# Reading the interface between a minibinder and collagen XX

The starting design is a 70-residue minibinder that lays its first strand alongside a strand of its target, a fibronectin type-III domain of the human collagen alpha-1(XX) chain. Its second helix rests on the neighbouring surface.

Target sequence: PPRALTLAAVTPRTVHLTWQPSAGATHYLVRCSPASPKGEEEEREVQVGRPEVLLDGLEPGRDYEVSVQSLRGPEGSEARGIRARTPTLAP

Starting design: NGYGNLPPMTKKRRKKLLKRVKPGNFGLVITKRKKRYDIYFNGEPQFYILKKDEKEFERFKREFRKKAAQ

The two are predicted to dock like this:
Amino acid sequence: PPRALTLAAVTPRTVHLTWQPSAGATHYLVRCSPASPKGEEEEREVQVGRPEVLLDGLEPGRDYEVSVQSLRGPEGSEARGIRARTPTLAP
Amino acid sequence: NGYGNLPPMTKKRRKKLLKRVKPGNFGLVITKRKKRYDIYFNGEPQFYILKKDEKEFERFKREFRKKAAQ
């Protein structure tokens, strides 16, 4: 599982995550979904080659559950999760 | 909306995308919609795969993982 999963920055529509590179990993799988889905499910699955990701297109003032999994070919580690809340828009 | 008018996945489009995968520097985004998966690669829209075609979706993911791992 990825270590040191850190919420590096949060804006009203983005979440920036970093983590410690995993030995032997070929890439990483990131899953992001609203913590309280409303009707239509809005899950996003992102695969990146670097130990960081910028999740964009998010809604302001909403809680998201984000997980990161290290991948080595077809095999994946246990996932590491974090919860992030986007700020509301300024009045 | 974020998914616009994506074309359906075909063998040609899948193969073209997979040739562009370079280990260590890529971004694949799969957005799960009501009836389909929308595929973006390195910030660019690519194609969709219908949820009813789950075997094709799993094949795409498997092939992508192979390319990403070299």
């Amino acid at each position: 599982p990825p270590r040191a999963l850190t919420l590096a920055a949060v804006t009203p529509r983005t979440v920036h995550l970093t983590w410690q590179p995993s030995a032997g990993a070929t890439h990483y799988l990131v899953r992001c979904s609203p913590a309280s889905p409303k009707g239509e499910e809005e899950e996003r699955e992102v695969q990146v080659g670097r130990p960081e990701v910028l999740l964009d297109g998010l809604e302001p003032g909403r809680d998201y559950e984000v997980s990161v999994q290290s991948l080595r070919g077809p095999e994946g580690s246990e996932a590491r999760g974090i919860r992030a809340r986007t700020p509301t828009l300024a009045p | 909306n974020g998914y616009g008018n994506l074309p359906p996945m075909t063998k040609k489009r899948r193969k073209k995308l997979l040739k562009r995968v370079k280990p260590g520097n890529f971004g694949l985004v799969i957005t799960k919609r009501k009836k389909r998966y929308d595929i973006y690669f390195n910030g660019e829209p690519q194609f969709y795969i219908l949820k009813k075609d789950e075997k094709e979706f799993e094949r795409f993911k498997r092939e992508f993982r192979k390319k990403a791992a070299q």

Binder Leu28, Ile30 and Lys32 form backbone hydrogen bonds with target Gln47, Glu45 and Glu43, respectively. Just before the strand, binder Phe26 settles against the target around His27 and Gly49. From the helix, Phe64, Arg65, Ala68 and Ala69 reach target Gln47, Leu71, His27 and Thr26, in that order.

All structures and effects described here are computed predictions, untested by experiment. Each design is made from and compared with the template, the best design so far.

## K34R

What happens when binder Lys34, in the loop after the first strand, becomes arginine?

The substitution is predicted to be neutral. Lysine rests against target Glu40, and arginine forms a salt bridge with the same residue. Both side chains are positive, so the exchange may offer this acidic partner little that is new. The starting design remains the template.

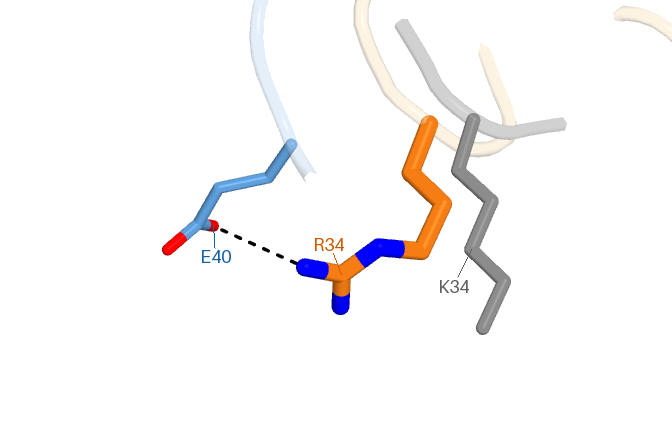
K34R beside target Glu40, with the old side chain in gray, the new one in orange and the target in blue. These views use one predicted model apiece and draw its polar contacts as dashes; the discussion ignores those that don't recur across predictions.

## T31H

How does the design fare with histidine in place of Thr31, on the binder's first strand?

The modelled interface improves. Threonine only grazes target Glu43 and Arg44, whereas histidine packs against Arg44, which in turn loses its contact with binder Val29. The flat ring plausibly gives the arginine a broader surface to lie on than threonine can. T31H is carried forward in the new template.

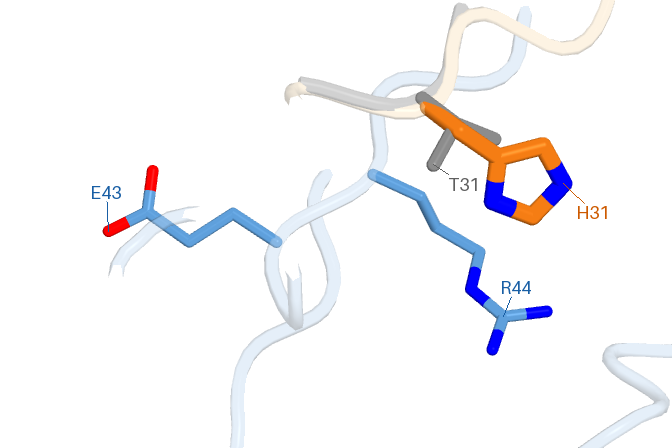
T31H with target Glu43 and Arg44.

## I30K/A68Y

Suppose binder Ile30 in the strand becomes lysine and Ala68 in the second helix becomes tyrosine. What follows?

The predicted effect is strongly negative. In the template, Ile30 pairs its backbone with target Glu45 and packs against it, while Ala68 touches target His27. The new design cannot be placed reliably, so there are no new contacts to read, and the damage cannot be assigned to either substitution.

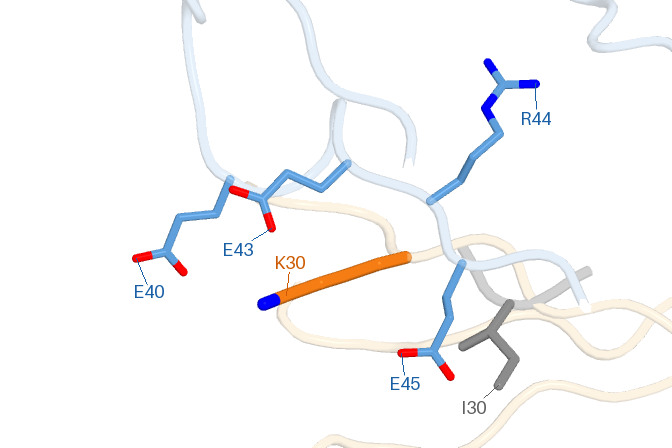
I30K laid onto the template's pose, near target Glu40, Glu43, Arg44 and Glu45.

## I30L

What if binder Ile30 alone changes, to its isomer leucine?

This is predicted to weaken binding greatly. Isoleucine sits against target Glu45, but with leucine no dependable arrangement of the complex emerges. Isoleucine branches next to the backbone, a shape that favors strands. Neither leucine nor lysine does, which suggests that shape matters here beyond hydrophobicity.

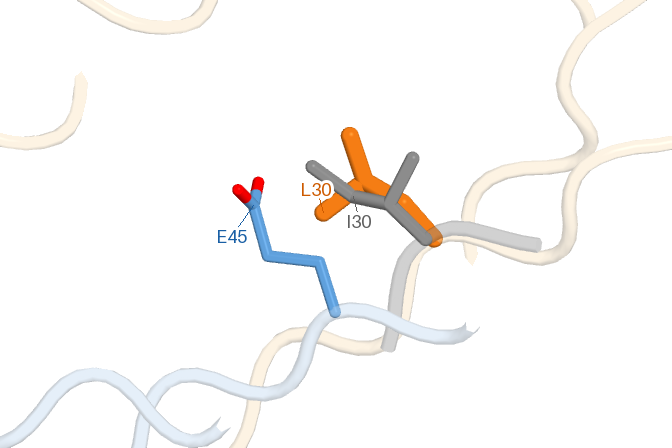
I30L next to target Glu45.

## F26W

Binder Phe26 lies in the loop leading into the strand. What does tryptophan do there?

It is expected to hurt badly. Phenylalanine nestles against target His27, Gln47, Val48 and Gly49, with a backbone hydrogen bond to Gly49. The tryptophan design has no trustworthy placement. Its larger ring system may not fit the space, although no modelled contact confirms this.

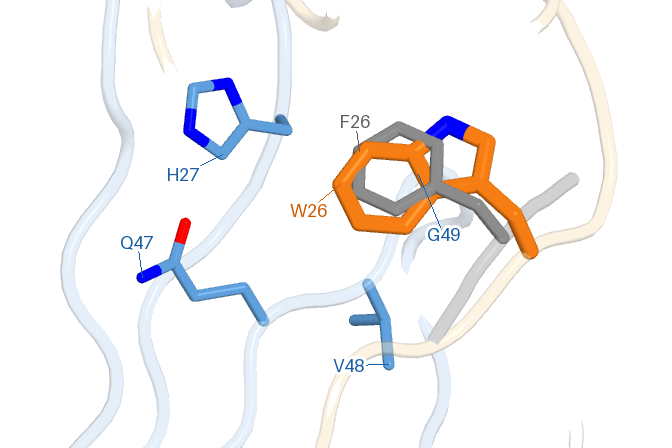
F26W among target His27, Gln47, Val48 and Gly49.

## H31D/F64S

What comes of pairing aspartate at binder strand position 31 with serine at helix position 64?

The modelled interface deteriorates. Asp31 keeps the packing against target Arg44 and adds a salt bridge, and binder Val29 regains its contact with that arginine. Ser64 hydrogen-bonds to target Gln47, where phenylalanine provides packing in the template. The new polar contacts may not repay the loss of ring surfaces, but the two substitutions cannot be judged separately.

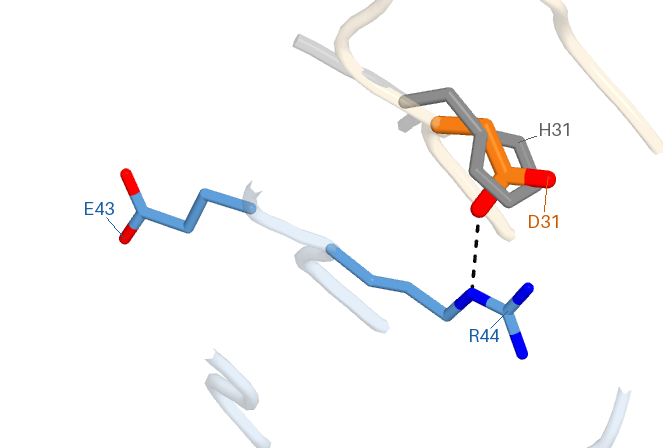
H31D with target Glu43 and Arg44.

## L28N/I30K

How does the binder respond when strand residues Leu28 and Ile30 become asparagine and lysine?

The pair is predicted to be highly deleterious. The original residues pack against target Gln47 and Glu45 and bond to their backbones, while the new design's position is uncertain. Lysine might seem a natural partner for glutamate, but replacing both hydrophobic side chains could undermine the strand's packing. The share due to each is unknown.

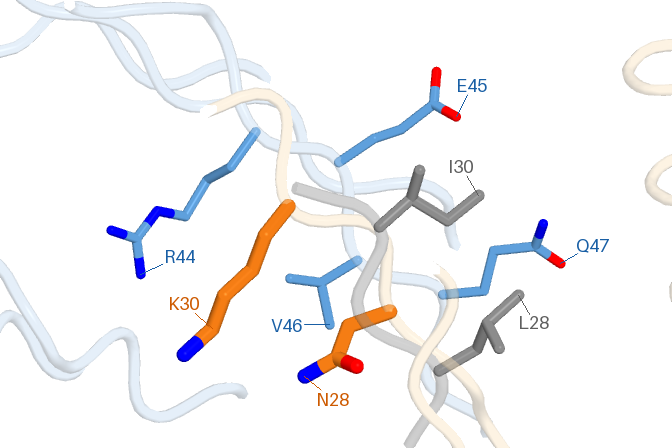
L28N/I30K opposite target Arg44, Glu45, Val46 and Gln47.

## F64Y

Tyrosine adds a hydroxyl to Phe64 in the binder's second helix. With what result?

Binding is predicted to weaken sharply. Phenylalanine lies against target Gln47, and the tyrosine design yields no reliable complex for comparison. One possibility is that the ring's tip has little room, or no partner, for a polar group.

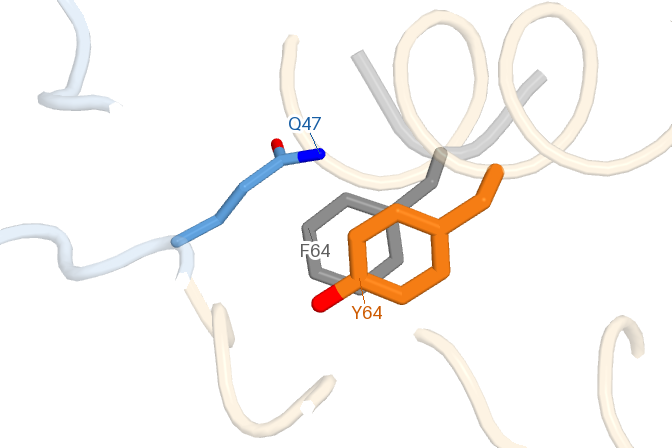
F64Y beside target Gln47.

## A69I

Near the end of the same helix, what is the effect of turning Ala69 into isoleucine?

The predicted effect is negative and large. Alanine touches target Thr26, but with isoleucine the binder's position is unresolved. A bulky, branched side chain may keep the helix from approaching as closely as a methyl group allows.

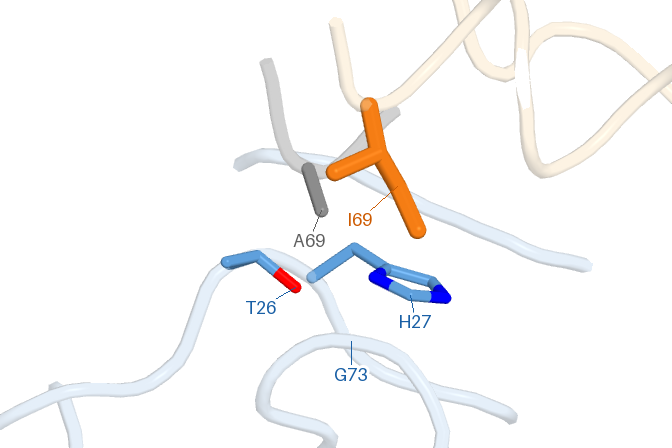
A69I near target Thr26, His27 and Gly73.

## K32H

What does histidine do in place of Lys32, at the end of the binder's first strand?

It is expected to make little difference. Both residues pack against target Glu43 and bond to its backbone. Histidine removes a positive charge that lies close to target Arg31 in the template, and binder Arg33 gains a salt bridge with target Glu42. These changes look favorable, so the contacts do not explain the neutral result. The template stays as it is.

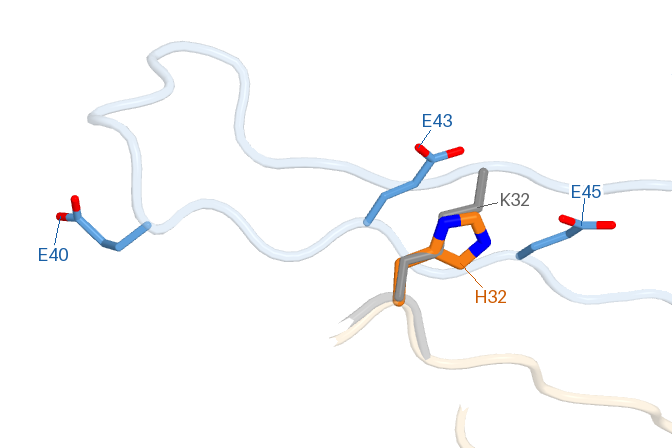
K32H with target Glu40, Glu43 and Glu45.

## F26L

How does leucine compare with phenylalanine at binder loop position 26?

The modelled interface deteriorates severely. Leucine still touches target Gln47 and Val48, but loses the packing on His27 and Gly49 and the backbone hydrogen bond to Gly49. Together with the tryptophan result, this suggests a site matched to phenylalanine's size and flat shape.

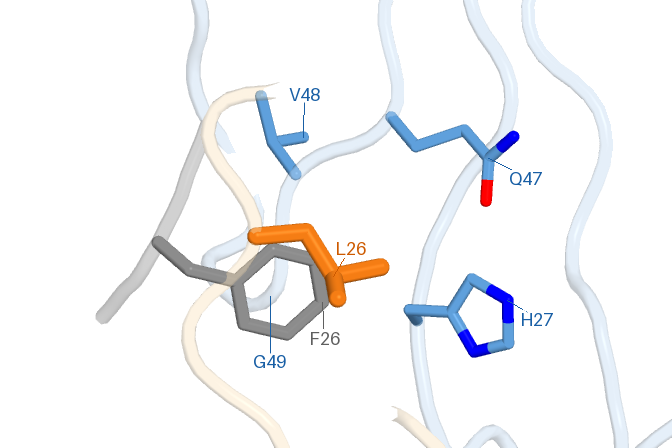
F26L among target His27, Gln47, Val48 and Gly49.

## N25Y

One residue earlier in that loop, Asn25 becomes tyrosine. How does the design fare?

The substitution is predicted to be deleterious. Asparagine hardly reaches target Arg50, whereas tyrosine packs against it. Elsewhere, binder Arg33 gains a salt bridge with target Glu42, while binder Lys61 loses the one it makes with target Glu45 in the template. The local gain may come at the cost of a poorer overall fit.

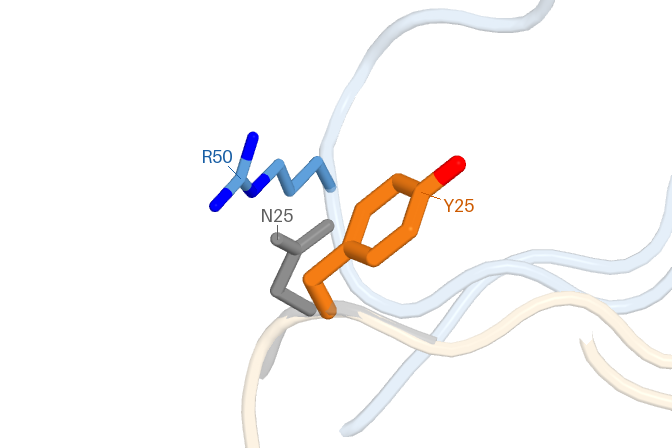
N25Y beside target Arg50.

## K32R/K34I

What happens with arginine at binder strand position 32 and isoleucine at loop position 34?

Together they are expected to hurt considerably. Arg32 forms a salt bridge with target Glu43, but its backbone hydrogen bond moves from Glu43 to Glu41. Ile34, like the template's lysine, only brushes target Glu40. Farther away, binder Leu28 and Arg65 lose their packing on target Gln47 and Leu71, and binder Lys61 loses its salt bridge to target Glu45. The binder appears to sit differently, though neither substitution is isolated as the cause.

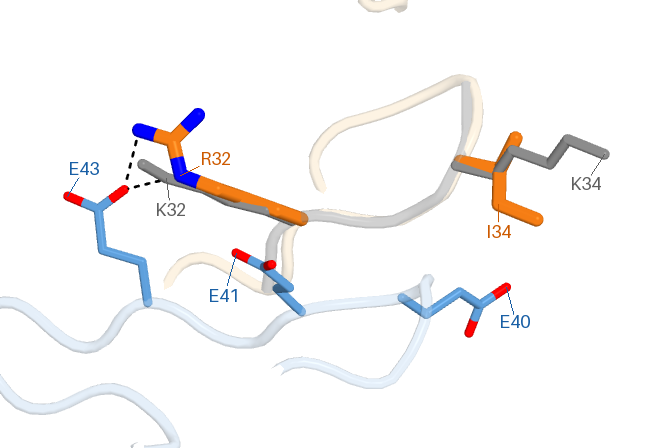
K32R/K34I near target Glu40, Glu41 and Glu43, with the old binder laid onto the new pose.

## K34N

And if binder Lys34 alone becomes asparagine?

Predicted binding is essentially unchanged. The template's lysine skims target Glu40 and Glu41, while asparagine packs against Glu40 and hydrogen-bonds to it. As with arginine here, an added polar contact brings no clear benefit, perhaps because water competes for these loop residues. The substitution is not kept.

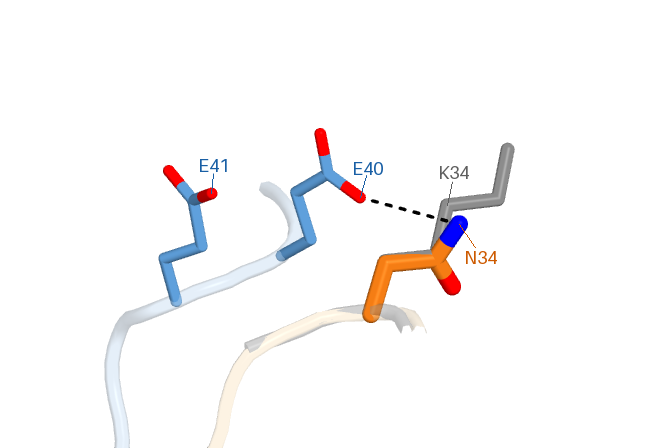
K34N with target Glu40 and Glu41.

## F64R

What does arginine do in place of Phe64 on the binder's helix?

Its predicted effect is strongly negative. The ring that rests on target Gln47 is gone, and no credible docking remains. Arginine and tyrosine both reach farther than phenylalanine and end in polar groups, while the design containing the small serine suffers less. The position may therefore favor a nonpolar group of limited length.

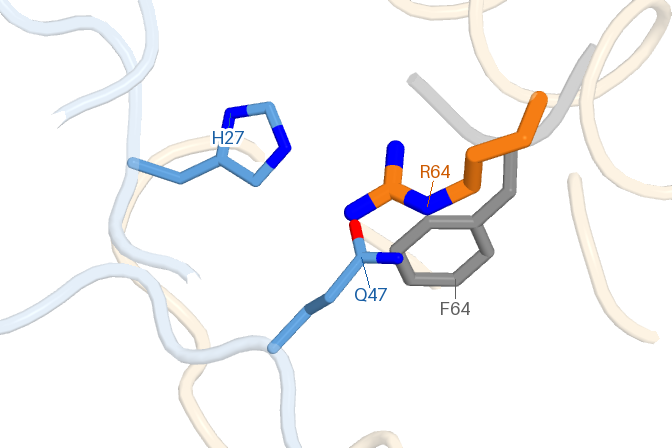
F64R laid onto the template's pose, near target His27 and Gln47.

## K32Y/R65V

Binder Lys32 in the strand becomes tyrosine, and Arg65 in the helix becomes valine. What is the result?

The pair is predicted to strengthen binding greatly. Tyr32 keeps the backbone bond and packing with target Glu43, adds packing and a hydrogen bond with Glu45, and removes the like charge near target Arg31. Val65 retains contact with target His27 and touches Gly73, giving up arginine's packing on Leu71 and Pro74 and its hydrogen bond to the Pro74 backbone. Binder Gly24 also gains a backbone hydrogen bond with target Arg50.

Since histidine at position 32 is neutral, relieving the repulsion there is probably not enough. Tyrosine's reach to Glu45 may matter, as may a more compact helix contact, but neither substitution can take sole credit. Both join T31H in the template.

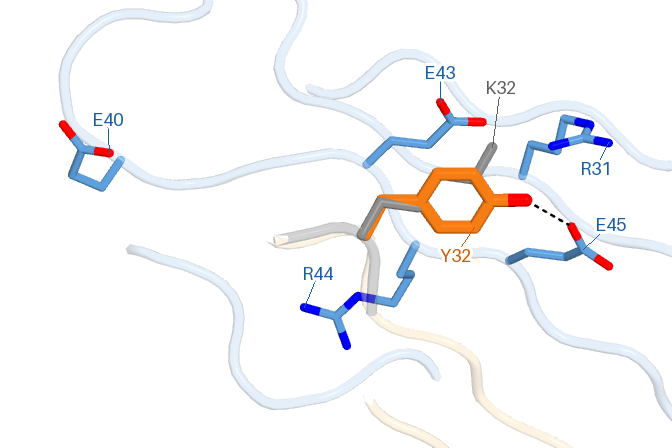
K32Y with target Arg31, Glu40, Glu43, Arg44 and Glu45.

## G27Q

What follows when Gly27, at the start of the binder's strand, becomes glutamine?

The substitution is predicted to be beneficial. Glycine makes only glancing contact with target Gln47 and Val48, whereas glutamine packs against Val46 and Val48. Its methylene groups probably cover some of this hydrophobic surface, and glutamine generally suits a strand better than glycine. Although the bond between binder Gly24 and target Arg50 is lost, this design becomes the template.

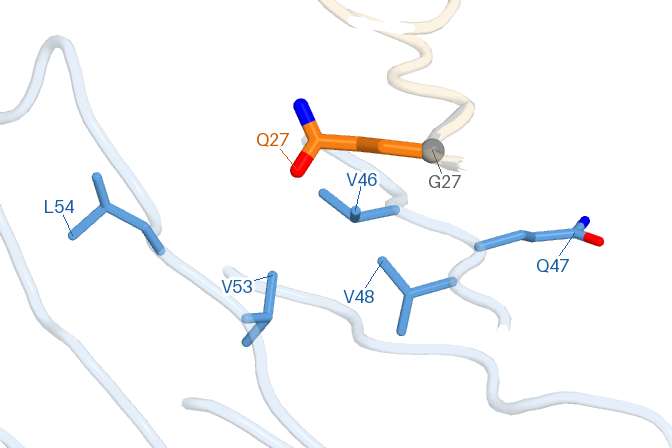
G27Q near target Val46, Gln47, Val48, Val53 and Leu54.

## F26Q/Y32T

How does the binder fare with glutamine at loop position 26 and threonine at strand position 32?

This combination is expected to hurt a great deal. In the template, Phe26 packs around target His27 and Gly49, and Tyr32 engages target Glu43 and Glu45. With both rings removed, the binder cannot be positioned with confidence. The other Phe26 substitutions make that position a likely contributor, but the effect of Y32T alone is unknown.

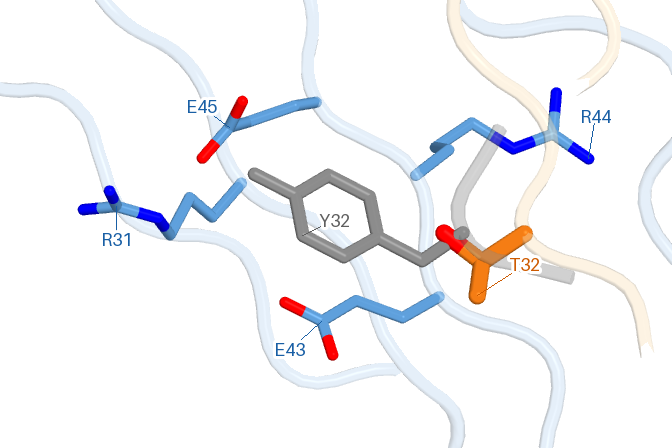
Y32T with target Arg31, Glu43, Arg44 and Glu45.

## G27Q/T31H/K32Y/R65V

The best design overall carries these four substitutions. Its interface is modelled with confidence, and it is predicted to bind far better than the starting design.

Final sequence: NGYGNLPPMTKKRRKKLLKRVKPGNFQLVIHYRKKRYDIYFNGEPQFYILKKDEKEFERFKREFVKKAAQ

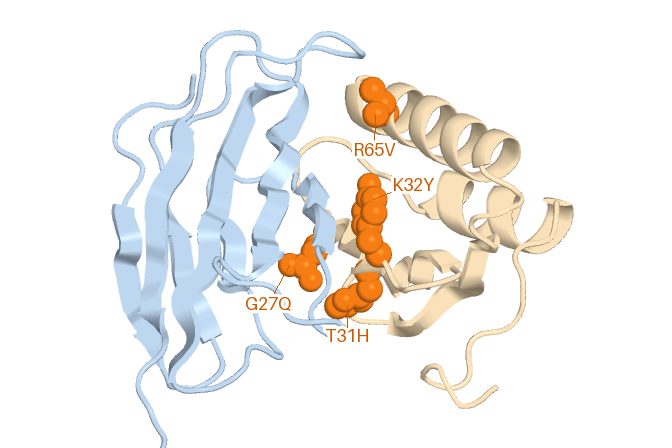
The whole final complex, with the target in pale blue, the binder in pale orange and side chains that differ from the start as orange spheres.

## What this target wants from a binder

The predictions favor a binder strand whose backbone pairs with target Glu43, Glu45 and Gln47. Phenylalanine is preferred at binder position 26 and isoleucine at 30, where even similar residues fare poorly. Leu28 and Val29 supply further packing.

Along that strand, the models favor side chains that lie across the target's own: glutamine at 27 over target Val46 and Val48, histidine at 31 against target Arg44, and tyrosine at 32 against target Glu43 and Glu45, the last supported only in combination with valine at 65. On the helix they favor Phe64 and a small residue at 69. Binder Ala68 adds contact with target His27, and binder Arg33 and Lys61 form salt bridges with target Glu42 and Glu45.

The predictions argue against resizing Phe26, adding bulk at 69, putting long polar side chains at 64 or disturbing the strand pairing. They also give little reason to pursue an isolated salt bridge or hydrogen bond, as at position 34, and suggest judging each new contact by what happens to the rest of the interface.